Engineer: A phenylalanine sits on one of the target's helices, with the binder's first helix lying against it. The target is an antitoxin SocA-like Panacea domain-containing protein from Spirochaetia, and the design is a 64-residue minibinder.

Target sequence: MNAKILTSLCVSTIPFIEDMHRNSLYHKKEYAVVYEEERKINALAYIALIHKSLTQKPAFQTYIYKYTALIDFAAIKECGRPVFNFDYLALKNGPVPKQLYDNKEEYLKTQPFKDKILLKKDENRIIYEPTGEPDLEYFSDYEIELIEKIVEKHAEKYITTGVICNVTHKEILAWQKAWENRENKKRVPINPLETFPGILSKKALDRTPVEEVAVRYFLNR

Starting binder: MTEEEEKERKRRIARDLIERFEKALDAMNAGDLDDPDSAEIARYLSKKEIKKNIRILQDGIEAL

Predicted structure:
């Protein structure tokens, strides 16, 4: 099903648009607007909003980290493109988004997202308070459904953070590959293409449509 | 194929794609995705992405 839907978009339409974009940039000083940061913030705001709506409590940082990873790696596996597009680190307790893990306060202060999310301390823990309406026009119907599905599945109880960490261990192959090859390091980068078994060694002609989209996305990023 | 023939082929493809994307946006705004092509577009591209692609295609036609 997903492979059929992606075939025309991935093998002809998107490459054609990308070629037109490159040609336009050569003849104009103006660059195309990149929405990556807007997508990160509005998706963060949405997962925080859904979590709070379902549990009546703002999400602890651990939930946020695991939601972003579960969503992005599911989207890569199913469609070849992430929702958030964070850079992920493999830690013992599962993947974490580097931009949030290393620089959360600075990352969230500096952008239109200051109207969407407020970081608060609750004793010695960080919570993500949703403070503004997410702009869902940044997301496809698939992406909205995926965000809702992942948060609804795992937003039962905050005391189950160990459970969601174990879910990421089990479901995210790219984390498993990074962690088993860590060479005694306590954190290592995750290669998102490791979502697909054998993708780094197979020939382009042997790729599935989803794999081709992923290679194209992450090599042109 | 001549350089001008290739440019005109690209303009035609770009104009056809713009029409498809505009139809999909209208369907998304109306909440009526009965058209299979529009439904496929809406499933995998956001409204923001569709609008950006239309602009890229329009600018690309002018640059050819």

Analyst: Every structure and binding effect here is a computational prediction, with nothing measured in a laboratory. That phenylalanine is the target's F16, which forms a hydrophobic patch with I17 under binder helices 1 and 3. The binder's residues 42 to 48 run along a more polar target stretch, E137 to E145.

Engineer: The first round changes the binder's R to W at position 43, S to T at 46 and N to L at 53. What outcome for binding would you anticipate?

Analyst: A large predicted decline. In the starting binder, R43 on helix 2 forms a salt bridge with target E145, loop residue S46 hydrogen-bonds to the backbone of target Y138, and N53 on helix 3 touches target I17. The variant has no reliable placement, and no single change can be blamed.

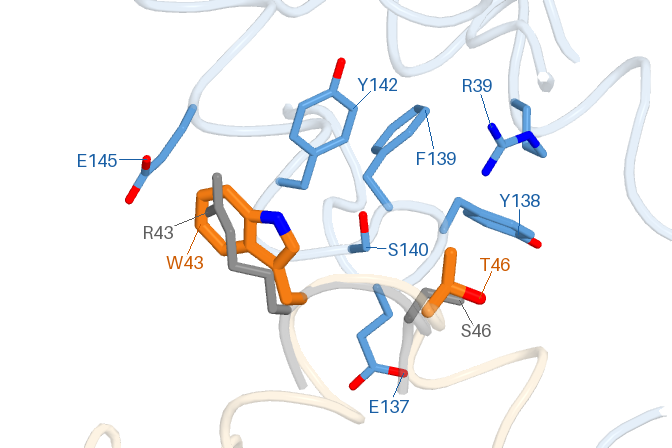
R to W at 43 and S to T at 46 near target Y138, Y142 and E145, with old side chains gray, new ones orange and target residues blue. In every panel, a dashed line is a polar contact in that particular model; the text follows the consensus of the predictions, so the two can differ.

Engineer: Is N to V at position 53 harmful or helpful?

Analyst: Neither, the predictions suggest, so the starting design remains the current lead. Valine rests against target I17 as asparagine does, which implies that this contact needs no amide. Nearby, binder L57 shifts from target I17 to M20.

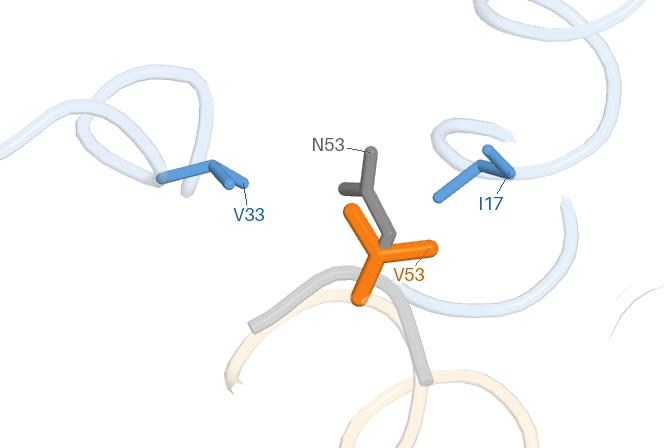
N to V at 53, with target I17 and V33.

Engineer: Take K to F at position 10, I to M at 13 and S to W at 46. Is binding stronger or weaker?

Analyst: Weaker, as modelled. Binder K10 and I13, on helix 1, originally lie against target F16, and S46 against target Y138 and F139. Tryptophan may be too bulky for that loop, but the variant's position is too uncertain to tell.

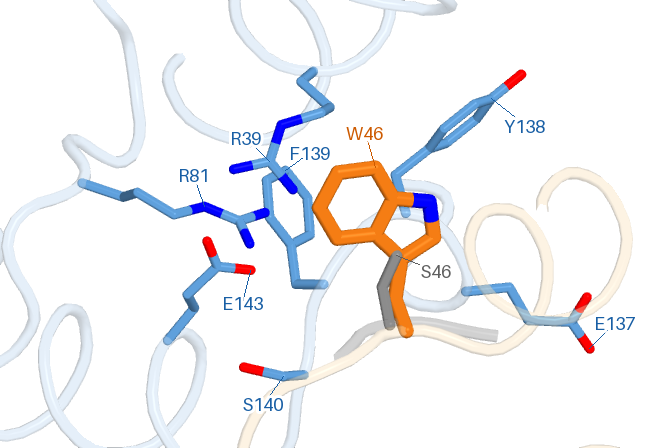
S to W at 46, with target Y138, F139 and S140.

Engineer: Will E to S at position 40, A to I at 42 and K to R at 52 let the binder engage the target more strongly?

Analyst: No, about as strongly by prediction, so none is kept. On helix 3, the arginine retains target Y35, adds V34 and hydrogen-bonds to the E30 backbone. On helix 2, the serine still meets target I5, but the isoleucine loses a backbone hydrogen bond with target D141. Gains and losses may cancel.

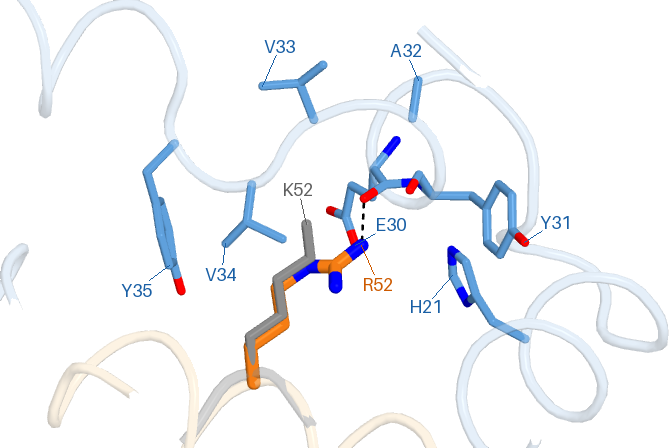
K to R at 52, with target E30, V34 and Y35.

Engineer: Is binding gained or reduced with L to Q at position 45, K to N at 48 and L to M at 57?

Analyst: Reduced, in the prediction. Beforehand, the loop's L45 only grazes the target. On helix 3, K48 contacts target Y35, D135, E137 and Y138, and L57 covers target F16 and I17. No dependable arrangement emerges afterward, so the cause stays open.

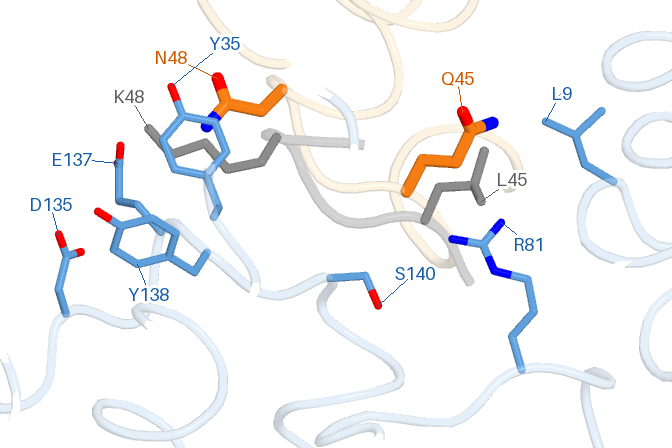
K to N at 48 and L to Q at 45, with target Y35, R81, E137 and Y138.

Engineer: What would you anticipate from R to F at position 43 alone?

Analyst: A decline in computed binding. The backbone hydrogen bonds to target S140 and Y142 survive, and the ring lies against D141, Y142 and E145. It cannot form arginine's salt bridge with E145, however, and this acidic patch probably prefers a positive charge to extra packing.

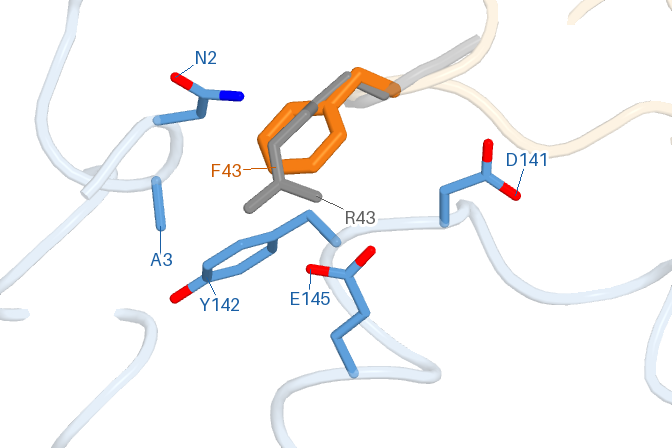
R to F at 43, with target D141, Y142 and E145.

Engineer: Is A to N at position 42 harmful or helpful?

Analyst: Helpful, going by the prediction, and this becomes the current lead. Asparagine makes the same backbone hydrogen bond with target D141 as alanine. Elsewhere, binder Y44 trades target I5 for M1 and L6, and binder A63 reaches target S24. These small shifts don't clearly explain the gain.

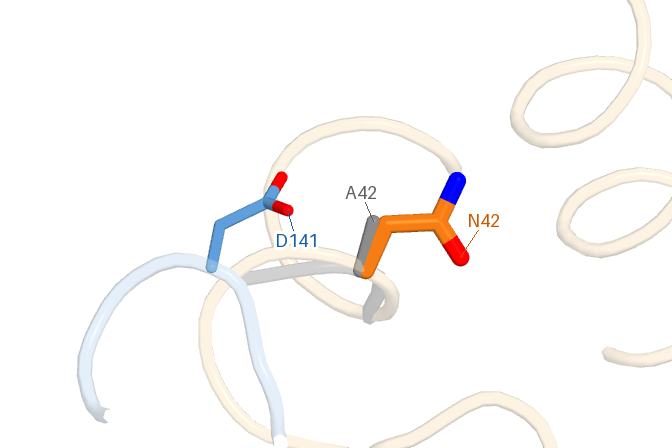
A to N at 42, with target D141.

Engineer: Pick the word for binding after L to W at position 45: stronger or weaker?

Analyst: Weaker is the prediction. The loop's leucine only brushes target R81 and S140, whereas tryptophan reaches I14. Meanwhile, binder E40, Y44 and L57 lose touch with target I5, M1 and I17 respectively, and binder E49 ends up near the like charge of target E143. Making room for the large ring seems to unsettle the surrounding fit.

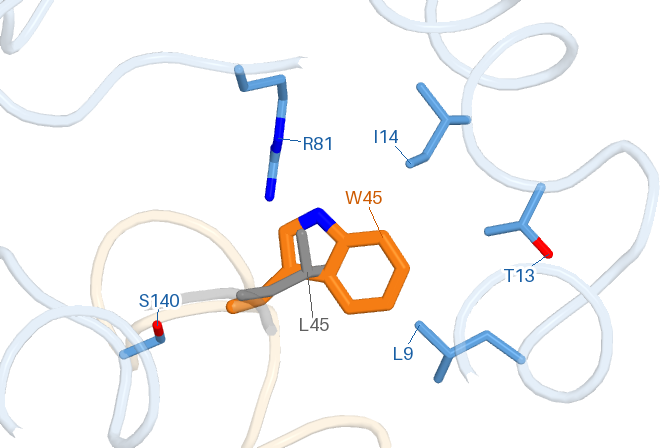
L to W at 45, with target I14, R81 and S140.

Engineer: Will R to L at position 43, I to F at 61 and E to D at 62 let the binder engage more strongly?

Analyst: No, less strongly, as computed. Leucine still touches target Y142 but loses the backbone bond to it and the E145 salt bridge. Late in helix 3, the shorter aspartate gives up a salt bridge with target K28, while position 61 skims target M20 either way. Either lost charge pair could contribute.

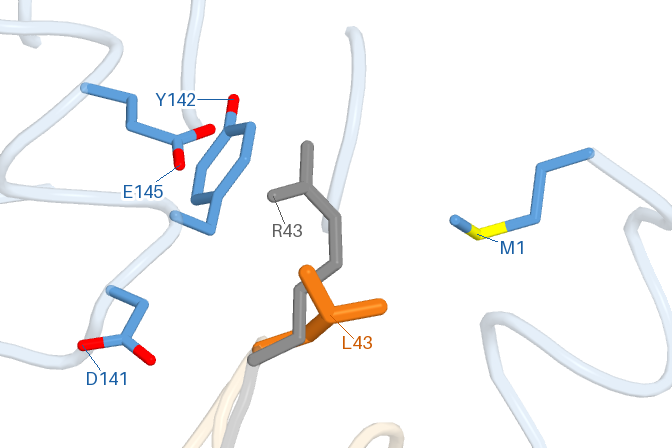
R to L at 43, with target D141, Y142 and E145.

Engineer: Is binding gained or reduced with F to V at position 21, L to N at 57 and L to I at 64?

Analyst: Greatly reduced in the model, and the binder sits differently. In the current lead, F21 on helix 1 meets target I17, L57 covers target F16 and I17, and the terminal L64 rests on target M20. Afterward, the valine lies on target L6 and C10, the asparagine hardly reaches I14, and the isoleucine has no lasting partner. Smaller or polar side chains probably cover this hydrophobic patch poorly, though the effects can't be separated.

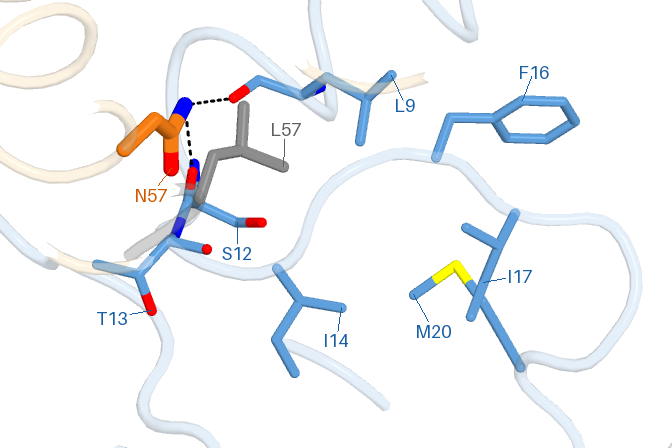
L to N at 57, with target I14, F16 and I17.

Engineer: If you tried S to M at position 46, what would you anticipate?

Analyst: A steep decline in predicted binding. Serine tucks against target Y138 and F139 and hydrogen-bonds to the Y138 backbone. Methionine is longer and has no hydroxyl, so this loop position likely needs something small. That is an inference, since the variant cannot be placed with confidence.

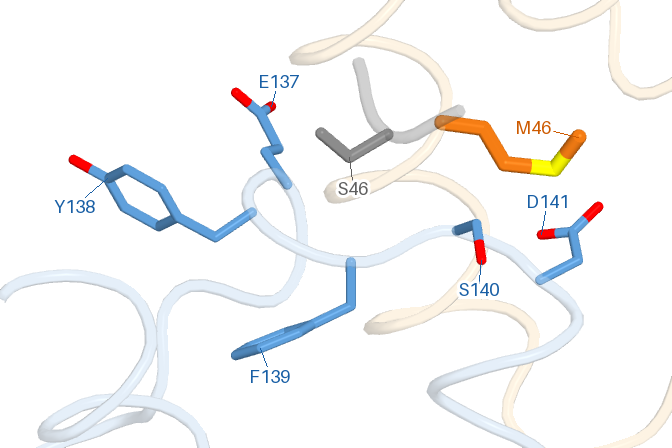
S to M at 46, with the variant laid onto the earlier design's pose beside target Y138, F139 and S140.

Engineer: Is the combination of K to N at position 47, I to K at 56 and E to W at 62 harmful or helpful?

Analyst: Very harmful, the predictions indicate. All are on helix 3, where K47 pairs with target E137, I56 lies against target I17 and H21, and E62 pairs with target K28. The changes remove those paired charges and put a new charge beside a hydrophobic surface. Any of that could matter, but there is no trustworthy structure to settle it.

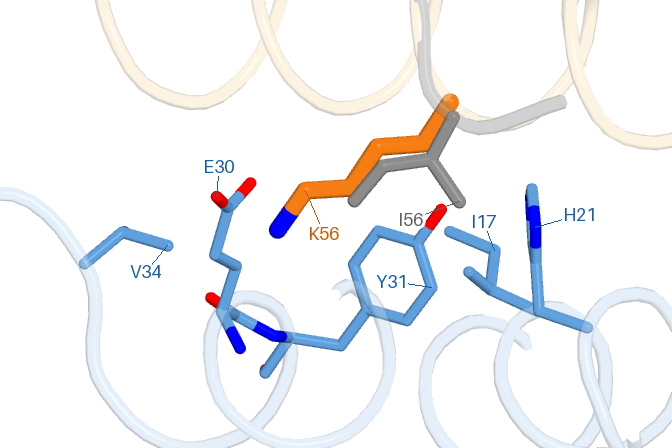
I to K at 56, with target I17, H21 and Y31.

Engineer: Stronger or weaker, for N to Y at position 53?

Analyst: Neither; predicted binding is about equal, and the current lead keeps its asparagine. Tyrosine holds on to target I17 and adds I14, while binder K10 and K48 gain salt bridges with target D19 and D135. Binder A63 leaves target S24. As with valine, the position looks tolerant, and added contacts need not mean a better design.

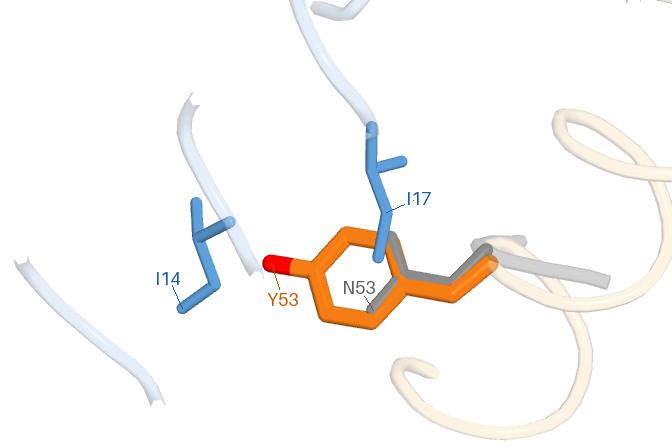
N to Y at 53, with target I14 and I17.

Engineer: Will R to P at position 55, I to E at 61 and A to I at 63 let the binder hold the target more strongly?

Analyst: No, far less strongly by prediction. These helix 3 residues have modest roles beforehand: R55 has no regular partner, I61 skims target M20, and A63 touches target S24. Proline tends to break helices and might disturb this one, but the variant finds no convincing position and that change is not tested alone.

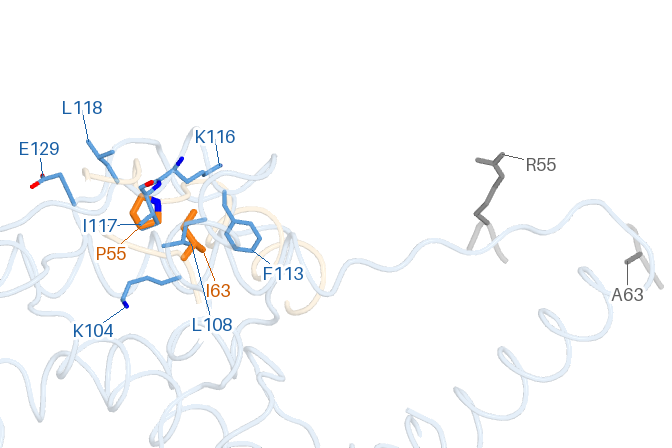
A to I at 63 and R to P at 55, with the variant laid onto the earlier design's pose and target L108, F113 and I117 drawn.

Engineer: Is binding gained or reduced with K to I at position 48?

Analyst: Reduced, as modelled. Isoleucine keeps the backbone hydrogen bond with target E137 and still lies against E137 and Y138, but it no longer reaches Y35. Lysine's long chain seems better able to span these residues, and its charge may suit the acidic surroundings.

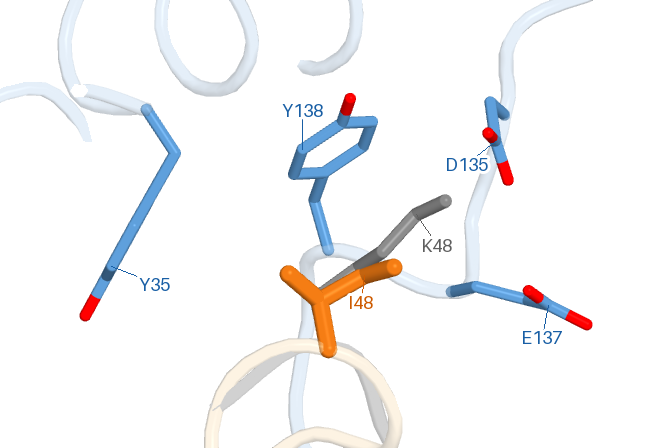
K to I at 48, with target Y35, D135, E137 and Y138.

Engineer: And what would you anticipate from K to N at position 48 on its own?

Analyst: A large computed decline. Asparagine retains only target Y35, losing the packing against E137 and Y138 along with the backbone bond. Set beside isoleucine, this suggests that the hold on E137 and Y138 matters more, and that lysine does best because it serves both sides.

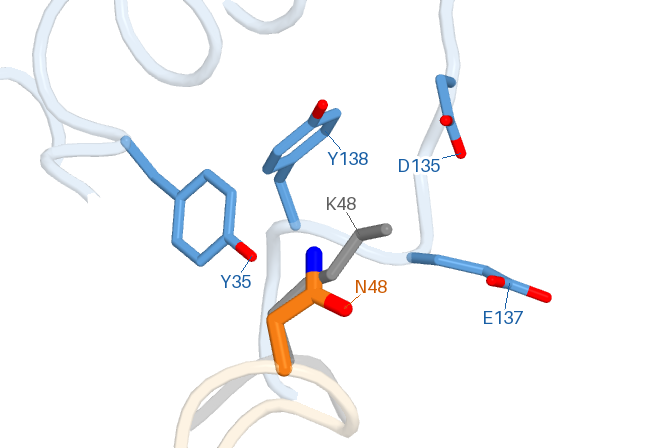
K to N at 48, with target Y35, D135, E137 and Y138.

Engineer: Are E to D at position 40, N to S at 42 and E to M at 49 together harmful or helpful?

Analyst: Very helpful, according to the prediction, and all are carried into the current lead. Aspartate stays against target I5. Serine keeps the backbone bond with target D141 and adds another hydrogen bond to it. On helix 3, position 49 exchanges a salt bridge with target R81 for packing against Y31 and V34, whose nonpolar surfaces plausibly suit a flexible methionine. Binder A14 also reaches target M20, binder K52 meets target V34, and binder K48 pairs with target D135. The changes arrive together, so none can take the credit alone.

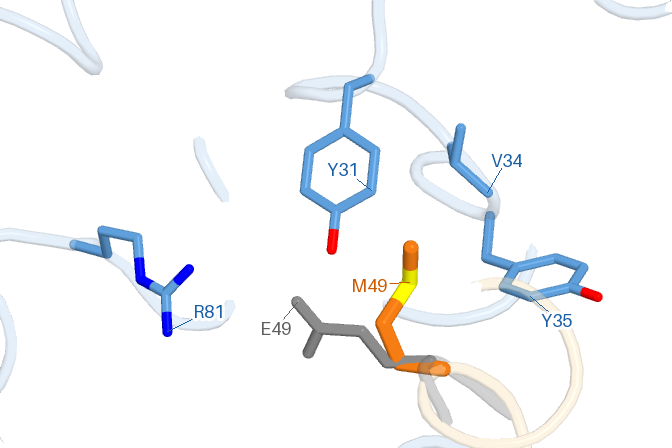
E to M at 49, with target Y31, V34 and R81.

Engineer: Pick the word for S to D at position 42, R to M at 43 and I to H at 56: stronger or weaker?

Analyst: Much weaker, as predicted. In the current lead, S42 bonds to target D141, R43 pairs with target E145, and I56 nestles among target I17, M20, H21, H27 and Y31. Adding a negative charge and removing a positive one could repel the acidic stretch, and histidine may fit less well than isoleucine. With no reliable placement for the variant, these remain possibilities.

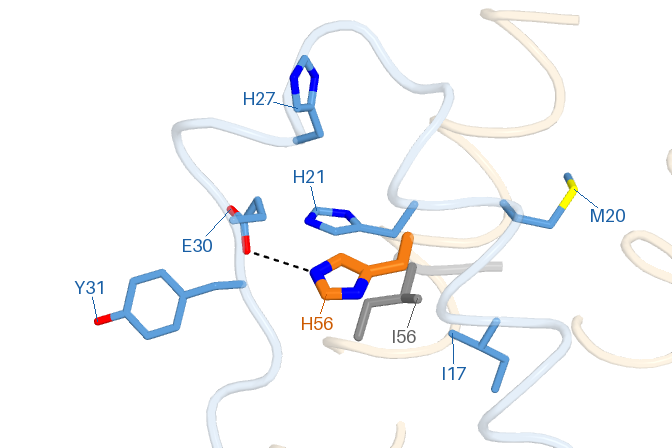
I to H at 56, with target I17, M20, H21, H27 and Y31.

Engineer: Which design is best overall?

Analyst: The one that differs from the start by E to D at position 40, A to S at 42 and E to M at 49. Its predicted binding is far better than the starting binder's, and its interface is modelled with confidence.

Final binder: MTEEEEKERKRRIARDLIERFEKALDAMNAGDLDDPDSADISRYLSKKMIKKNIRILQDGIEAL

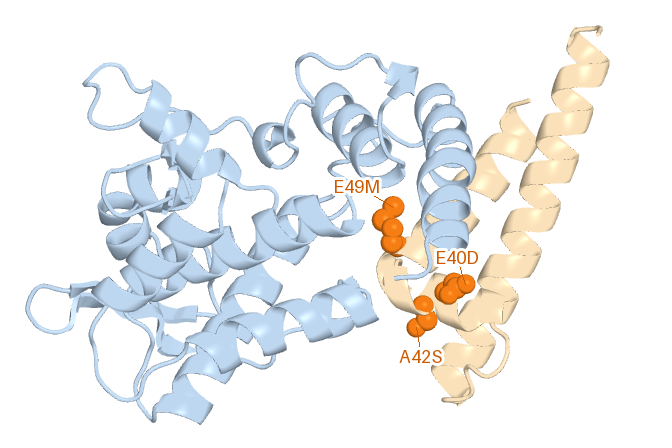
The whole final complex, with the target pale blue, the binder pale orange and the side chains that differ from the start as orange spheres.

Engineer: So what does this target want from a binder?

Analyst: The predictions favor hydrophobic cover for target F16, I17 and M20, supplied by binder I13, A14, L17, F21, I56 and L57. The best design extends that cover to target Y31 and V34 with methionine at 49, although the evidence for these positions comes from contacts and grouped changes.

Along the target's acidic stretch, D135 to E145, they favor backbone hydrogen bonds and long, positive side chains, most clearly arginine at binder position 43 and lysine at 48. Small polar residues suit the positions alongside: serine or asparagine at 42, and serine at 46. Position 53 accepts valine or tyrosine with little predicted effect.

They argue against uncharged replacements at 43 or 48 and added bulk at loop positions 45 and 46. Less certainly, they also discourage polar residues at 56 or 57 and proline within helix 3.